Interviewer: The target is large ribosomal subunit protein eL30: MLELGKKIAQAVATGKVIIGTERSLKALKRGQAKLVIVASNCAPEALEDAQHYSRLSGVELRVYEGDNVSLGLACGKPFSVDMLVVLDPGSSNILGTEGRR

The starting nanobody, numbered sequentially, is: EVQLVESGGGLVQPGGSLTLSCAASGSSFSSYIIAWYRQAPGKKRELVAGIDRDGRTFYMDSVKGRFTISRDNAKNSVYLQMNSLRAEDTAVYYCAAFGHVGPGRFEEYWGQGTLVTVSS

Backbone model:
């Protein structure tokens, strides 16, 4: 299990995570996201949008070291996931020390 | 609409084997991704294994090498062969189906679960 993947699973289980490109970009535009994660093979147009809105919002964008199938599995989903956003890290430390306590 | 019914759960000793079945009602079974999830007491439900429309399989690390998922579209069924069972495999096992009903409409369906207990 990849370290980032374990943190994603924990955030999904204990926090609030939006899964899916359209829903994730919507949350970014609304200033609700604390972190955006994209698959290594995320569609170019979606990636460009995510980069744009994350920069405007001051939100970190992180590239998952696996493809969208692997990211889906990290989220506990049997389907491909190009993009997700973290609204609430829960008990995960996915945001680093800030999300720990 | 799809209904899923799991069967094959029971009590088994460590190291033993068990086959779970998931029977679907509905004419569109072959169009769905099917996955097994499990939920141990006091834990959140977790993905175990899945099989896509093309028969490609995936397994979570905790079960890789011990569990095998397969599908038989003629019988509208999916099977989970569980070998080398351990106490930590004790859980209620759920079958789930995921797929699009039409353009832009995504559906997921869940069974009621079948209990697997691995105990001396």
């Amino acid at each position: 299990m990849l370290e980032l993947g374990k943190k994603i699973a924990q955030a999904v289980a204990t926090g609030k995570v939006i899964i899916g490109t359209e829903r994730s970009l919507k949350a970014l535009k609304r200033g609700q996201a604390k972190l955006v994660i994209v698959a290594s093979n995320c569609a170019p147009e979606a990636l460009e949008d995510a980069q744009h809105y994350s920069r405007l919002s001051g939100v970190e964008l992180r590239v998952y070291e696996g493809d969208n199938v692997s990211l889906g599995l990290a989220c506990g989903k049997p389907f491909s996931v190009d993009m997700l956003v973290v609204l609430d890290p829960g008990s995960s430390n996915i945001l680093g020390t800030e999300g720990r306590r | 609409e799809v209904q899923l019914v799991e069967s094959g759960g029971g009590l088994v000793q460590p190291g033993g084997s068990l086959t779970l079945s998931c029977a679907a009602s509905g004419s569109s079974f072959s169009s769905y991704i099917i996955a097994w999830y499990r939920q141990a007491p006091g834990k959140k439900r977790e993905l175990v294994a899945g099989i896509d429309r093309d028969g490609r399989t995936f397994y979570m690390d905790s079960v890789k090498g011990r569990f095998t998922i397969s599908r038989d579209n003629a019988k509208n069924s999916v099977y989970l062969q569980m070998n080398s069972l351990r106490a930590e495999d004790t859980a209620v096992y759920y079958c789930a189906a995921f797929g699009h009903v039409g353009p832009g409409r995504f559906e997921e369906y869940w069974g009621q679960g079948t209990l697997v207990t691995v105990s001396s």

The structures and binding effects described here, however plausible, are computed rather than measured.

What does I34M+R56G do to the nanobody?

Designer: Neither I34 in CDR1 nor R56 in CDR2 has a lasting contact with the target. Predicted affinity falls, and the variant has no reliable modelled position. The contacts don't explain why. The starting design remains the reference, the best so far.

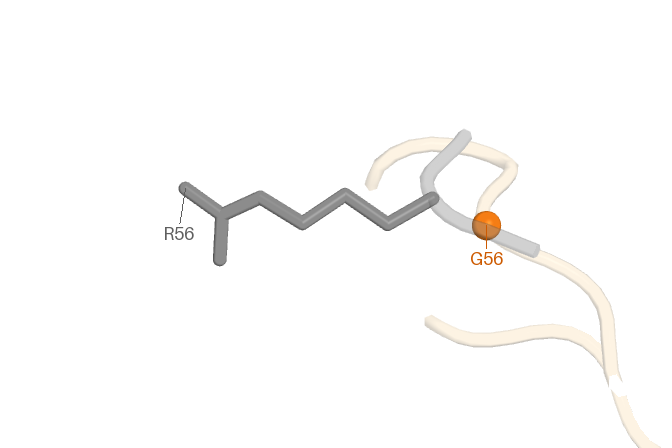
R56G is shown with the old side chain gray and the new one orange; target residues, otherwise blue, are too distant to appear. These views use one predicted model apiece and draw its polar contacts as dashes; the discussion ignores those that don't recur across predictions.

Interviewer: What about I33W+F106V?

Designer: I33 in CDR1 rests on target P78, and F106 in CDR3 on target F79. The pair is predicted to be deleterious, and its placement is uncertain. Valine may be too short to cover F79, though either swap could be responsible.

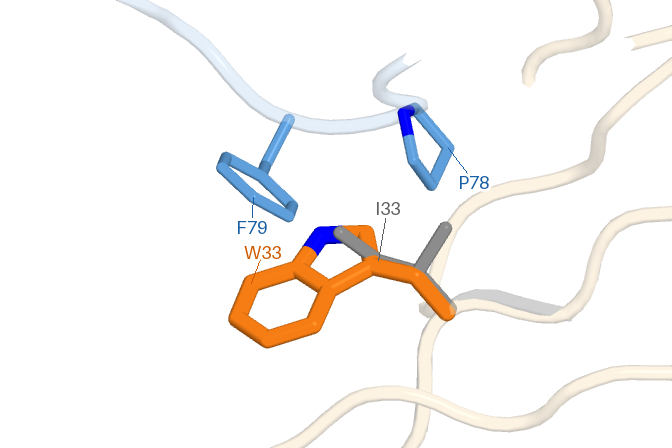
I33W is overlaid on the reference pose beside target P78 and F79.

Interviewer: And I33T+F58Y?

Designer: I33 touches target P78, while F58 in CDR2 meets both L73 and P78. Predicted affinity falls. No dependable arrangement emerges, but both swaps bring hydroxyls to a nonpolar patch, where burying them may be costly.

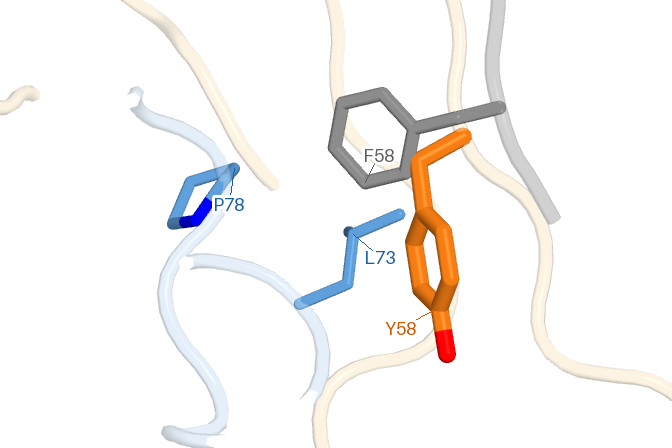
F58Y appears with target L73 and P78.

Interviewer: How does F58Y+F98R+F106L fare?

Designer: These phenylalanines cover target L73, P78 and F79, with F98 in CDR3 touching the latter two. Replacing them is predicted to be deleterious. The new contacts are unclear; arginine's charge may suit that nonpolar surface poorly.

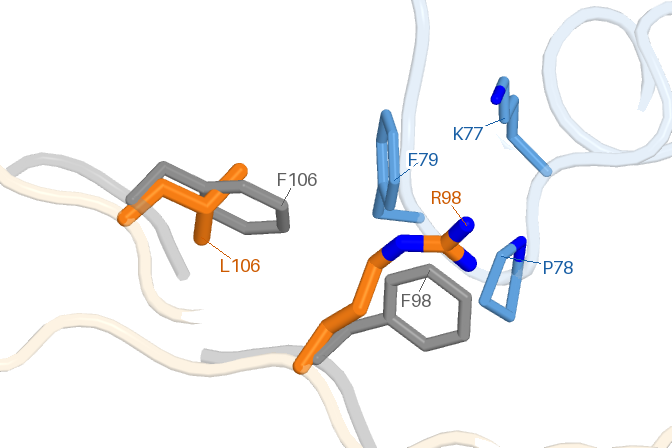
F98R+F106L is overlaid on the reference pose near target K77, P78 and F79.

Interviewer: What happens with A35L+F58H+F98Y?

Designer: A35 in CDR1 joins F58 and F98 around target P78. Here predicted affinity falls, with no trustworthy pose. Leucine could crowd the proline, but the more polar rings might matter too.

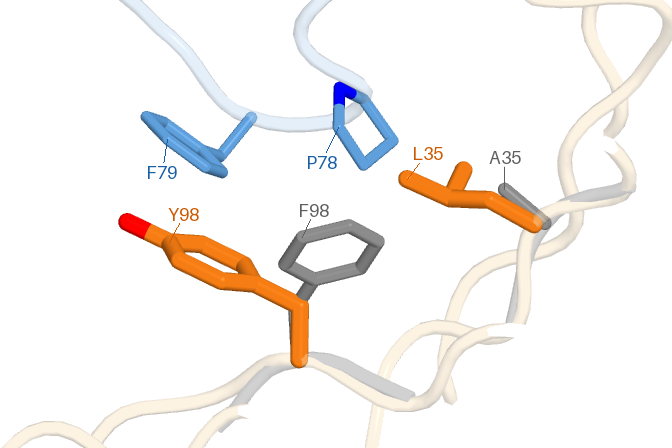
A35L+F98Y is set on the reference pose beside target P78 and F79.

Interviewer: And I33W+F58K+F98M?

Designer: All three original side chains lie against target P78. The combination is predicted to be deleterious, and the geometry is unresolved. Losing both phenylalanines may weaken the proline's enclosure; tryptophan's own effect cannot be separated.

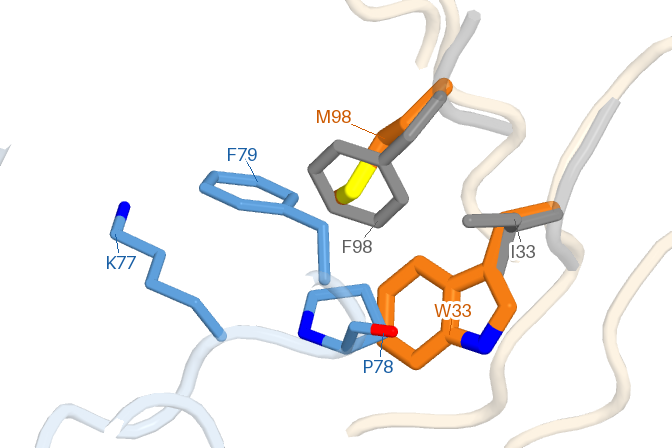
I33W+F98M is overlaid on the reference pose with target K77, P78 and F79.

Interviewer: What comes of F58V+F106M?

Designer: F58 covers target L73 and P78, and F106 meets F79. Predicted affinity rises, making this the reference. Valine and methionine keep those same partners, so perhaps they fit more comfortably while staying hydrophobic. Neither earns the credit alone.

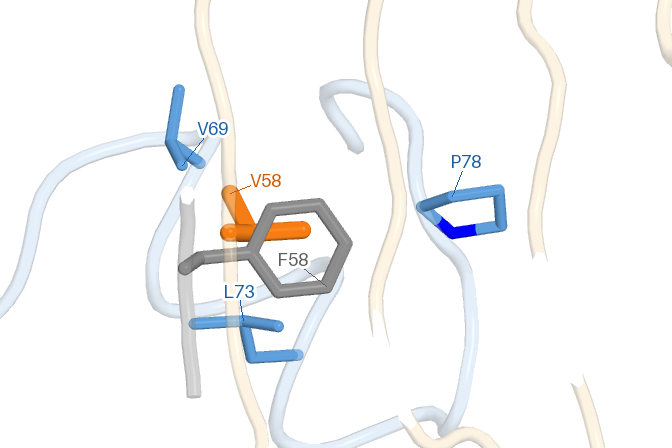
F58V is shown with target V69, L73 and P78.

Interviewer: What about F98V+G104K?

Designer: F98 sits against target P78 and F79, while G104 in CDR3 grazes E22 and R23. Predicted affinity falls sharply. The variant cannot be placed reliably, but shrinking F98 plausibly leaves a gap in the hydrophobic contact.

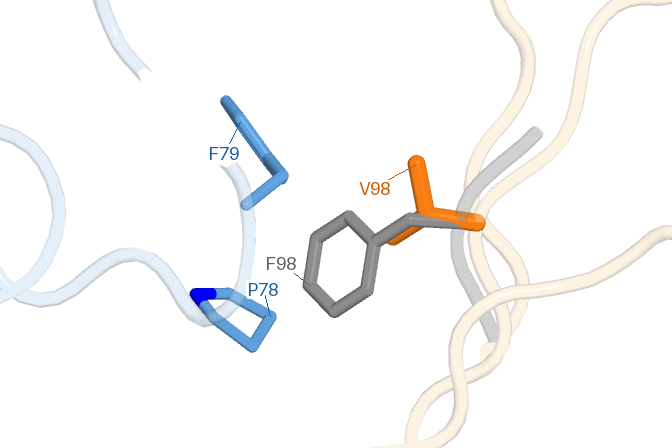
F98V is set on the reference pose beside target P78 and F79.

Interviewer: How about V58K+F98Y+P103I?

Designer: V58 touches target L73 and P78, F98 touches P78 and F79, and P103 in CDR3 has no regular partner. The variant is predicted to be deleterious. Tyrosine keeps F98's partners and isoleucine brushes target E22, but lysine lies on V69 and L73. Leaving P78 may be the cost.

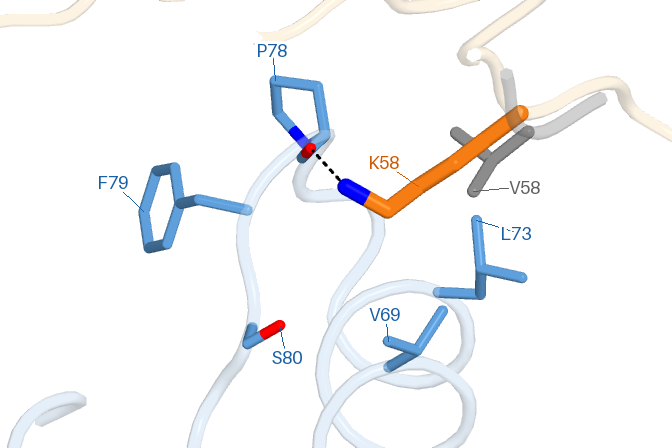
V58K appears among target V69, L73, P78, F79 and S80.

Interviewer: And I33D+P103R?

Designer: In this reference, I33 contacts target P78 and F79, while P103 is unengaged. Predicted affinity falls. Arginine forms a salt bridge with target E22, but aspartate retains only F79, and binder L47 also loses P78. A charge beside those nonpolar rings probably costs more than the bridge repays.

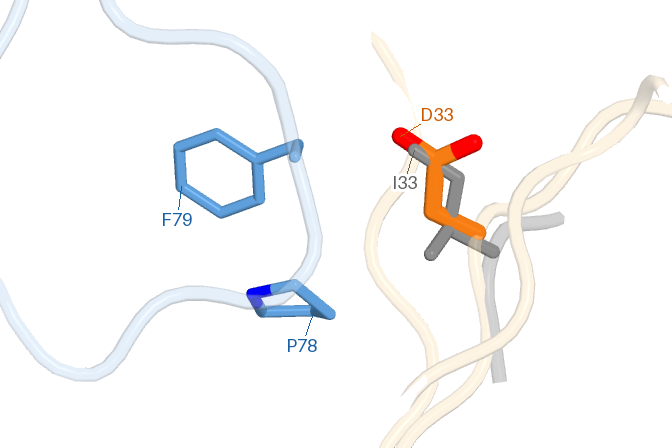
I33D is shown beside target P78 and F79.

Interviewer: What does G102N+P103R+M106Y do?

Designer: Of these CDR3 residues, only M106 has a steady partner, target F79. The swaps are predicted to be beneficial, and all enter the reference. N102 hydrogen-bonds to the target's T21 backbone, R103 skims E22 and R23, and Y106 lies against R23 and F79. Binder V101 gains F79 and the G104 backbone bonds to E22, although framework L47 leaves target G76 and K77. A broader CDR3 grip likely explains the gain.

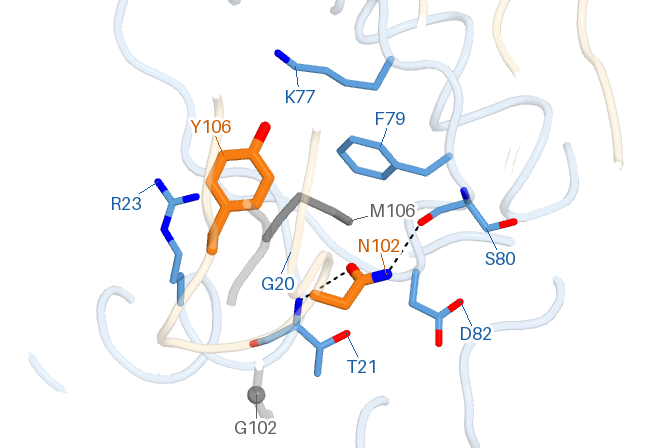
G102N+M106Y appears with target residues including T21, R23 and F79.

Interviewer: What about G104R+E108R?

Designer: The G104 backbone hydrogen-bonds to target E22, and E108 in CDR3 forms a salt bridge with target K77. Predicted affinity falls steeply, leaving no credible pose. Reversing the charge at 108 could turn attraction into repulsion.

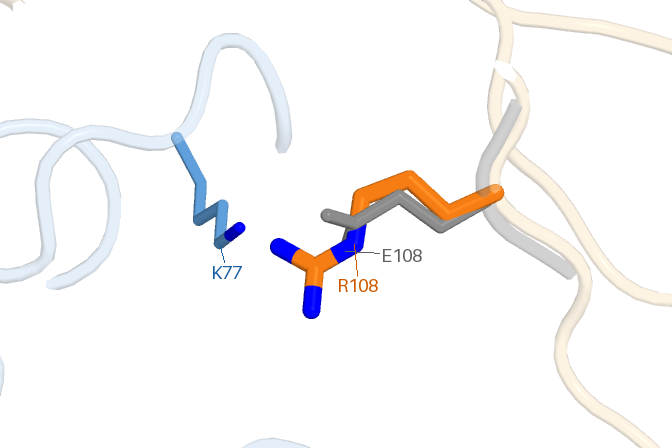
E108R is overlaid on the reference pose near target K77.

Interviewer: And F98V+R103M?

Designer: F98 covers target P78 and F79; R103 lightly touches E22 and R23. This is predicted to be strongly deleterious. Methionine rests on E22 and adds a backbone hydrogen bond, but valine keeps only F79. Among other shifts, binder V58 loses P78, G104 its E22 bond, and Y106 its R23 contact. Both variants containing F98V suffer badly, suggesting that the ring matters.

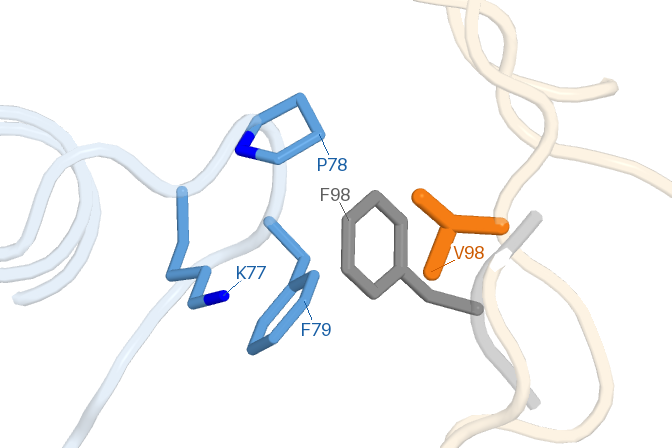
F98V is shown with target K77, P78 and F79.

Interviewer: How does R103P+G104T turn out?

Designer: R103 grazes target E22 and R23, and G104 bonds to E22 through its backbone. Predicted affinity falls. Proline leans on E22, threonine finds no steady partner, and binder Y106 trades target R23 for a hydrogen bond to K77. These more restrictive residues may bend the loop unfavorably.

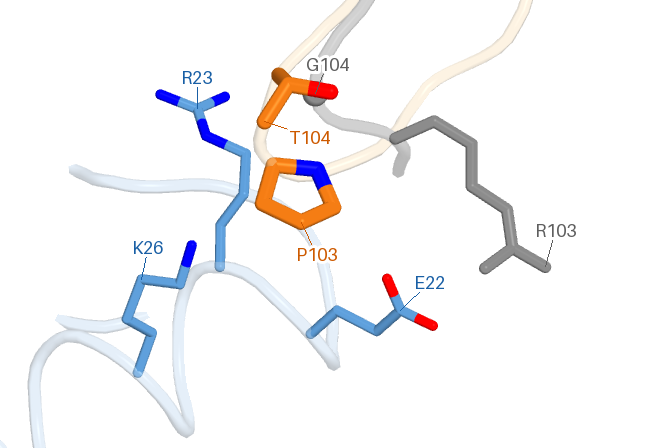
R103P+G104T appears near target E22, R23 and K26, with the old binder overlaid on the new pose.

Interviewer: What about R56M+E108Y?

Designer: R56 has no stable target contact, whereas E108 pairs with target K77. The variant is predicted to be highly deleterious. Its placement is uncertain, but tyrosine cannot form that salt bridge, again suggesting a role for the acid.

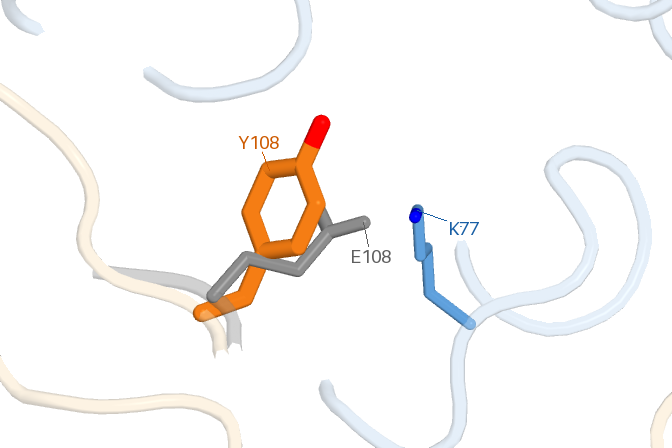
E108Y is set on the reference pose beside target K77.

Interviewer: And I33W+G104Q?

Designer: I33 rests on target P78 and F79, and G104 makes its backbone bond to E22. Predicted affinity rises, and this becomes the reference. Both new residues preserve those contacts, while binder N102 gains a backbone-to-backbone hydrogen bond with E22. Tryptophan may cover the two rings more fully. Its earlier setbacks could reflect the accompanying swaps or the different starting point.

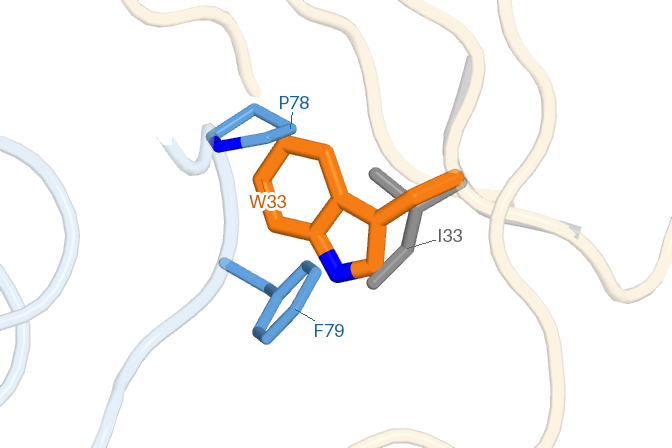
I33W is shown against target P78 and F79.

Interviewer: What happens with F98D+N102I?

Designer: F98 contacts target P78 and F79. N102 touches target G20 and hydrogen-bonds to the backbones of E22 and S80. Predicted affinity falls a long way, with no reliable structure. Aspartate probably puts charge in a nonpolar spot, while isoleucine cannot make side-chain hydrogen bonds.

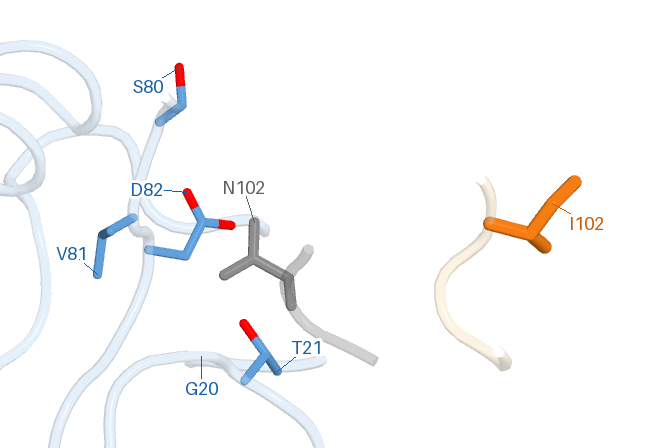
N102I is overlaid on the reference pose near target G20, T21 and S80.

Interviewer: How about A35L+N102H+Y106F?

Designer: A35 meets target P78, N102 engages G20, E22 and S80, and Y106 lies on R23 and F79. Together the swaps are predicted to be severely deleterious. With the geometry unresolved, crowding at 35, disturbed bonding at 102 and the lost hydroxyl all remain possible causes.

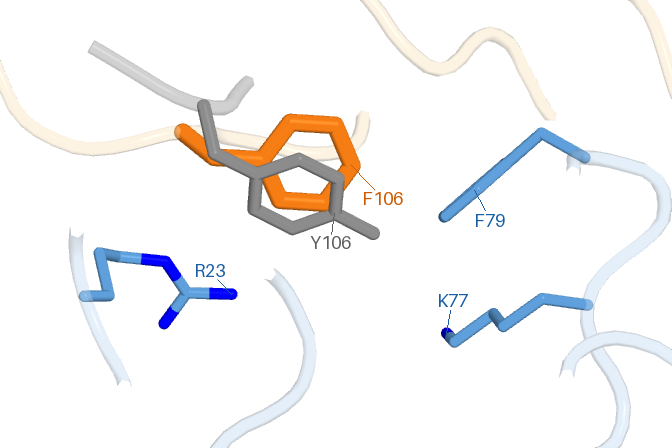
Y106F is set on the reference pose with target R23, K77 and F79.

Interviewer: And G50A+V101L+N102S?

Designer: G50 in CDR2 just reaches target P78, V101 touches F79, and N102 holds G20, E22 and S80. Predicted affinity falls. Alanine settles against P78 and leucine keeps F79, but serine merely brushes E22. Binder A35 and V58 lose P78, and R103 stops resting on E22. The lost bonds and packing likely outweigh the added contact.

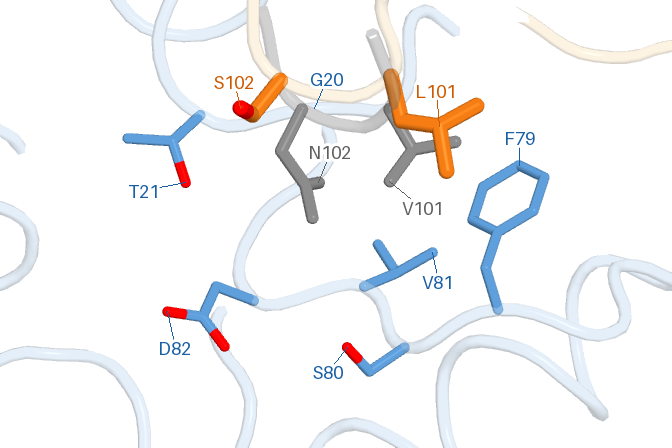
V101L+N102S appears with target residues including G20, F79 and S80.

Interviewer: Which design comes out best overall?

Designer: The one carrying I33W+F58V+G102N+P103R+G104Q+F106Y. Its predicted affinity is far above the start's, with moderate confidence in the modelled interface.

Its sequence is: EVQLVESGGGLVQPGGSLTLSCAASGSSFSSYWIAWYRQAPGKKRELVAGIDRDGRTVYMDSVKGRFTISRDNAKNSVYLQMNSLRAEDTAVYYCAAFGHVNRQRYEEYWGQGTLVTVSS

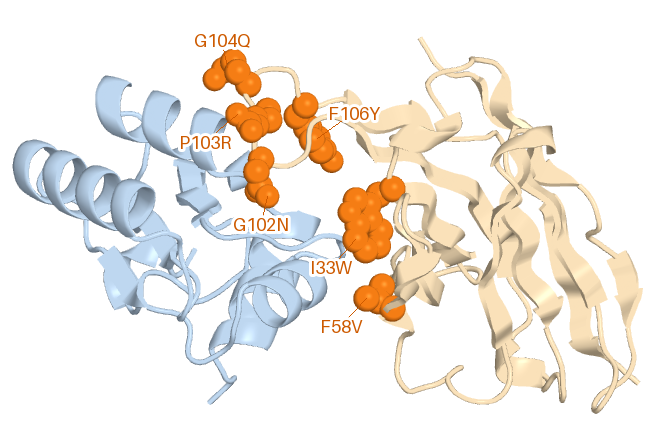
The whole final complex shows the target pale blue, the binder pale orange, and side chains differing from the start as orange spheres.

Interviewer: What does this target want from a binder?

Designer: The predictions favor a hydrophobic enclosure around target P78 and F79: aromatic W33, F98 and Y106, small A35, and aliphatic L47, V58 and V101. Around it, they favor polar partners. Binder Y37 hydrogen-bonds to the target's G76 backbone, N102 to the E22 and S80 backbones, and the Q104 backbone to E22. Basic R103 pairs with target E22, and acidic E108 with target K77.

Because the swaps come in groups, individual preferences remain inferences. Still, the predictions argue against putting charge at binder positions 33, 58 or 98, shrinking F98, enlarging A35, or giving up N102's hydrogen bonds or E108's negative charge.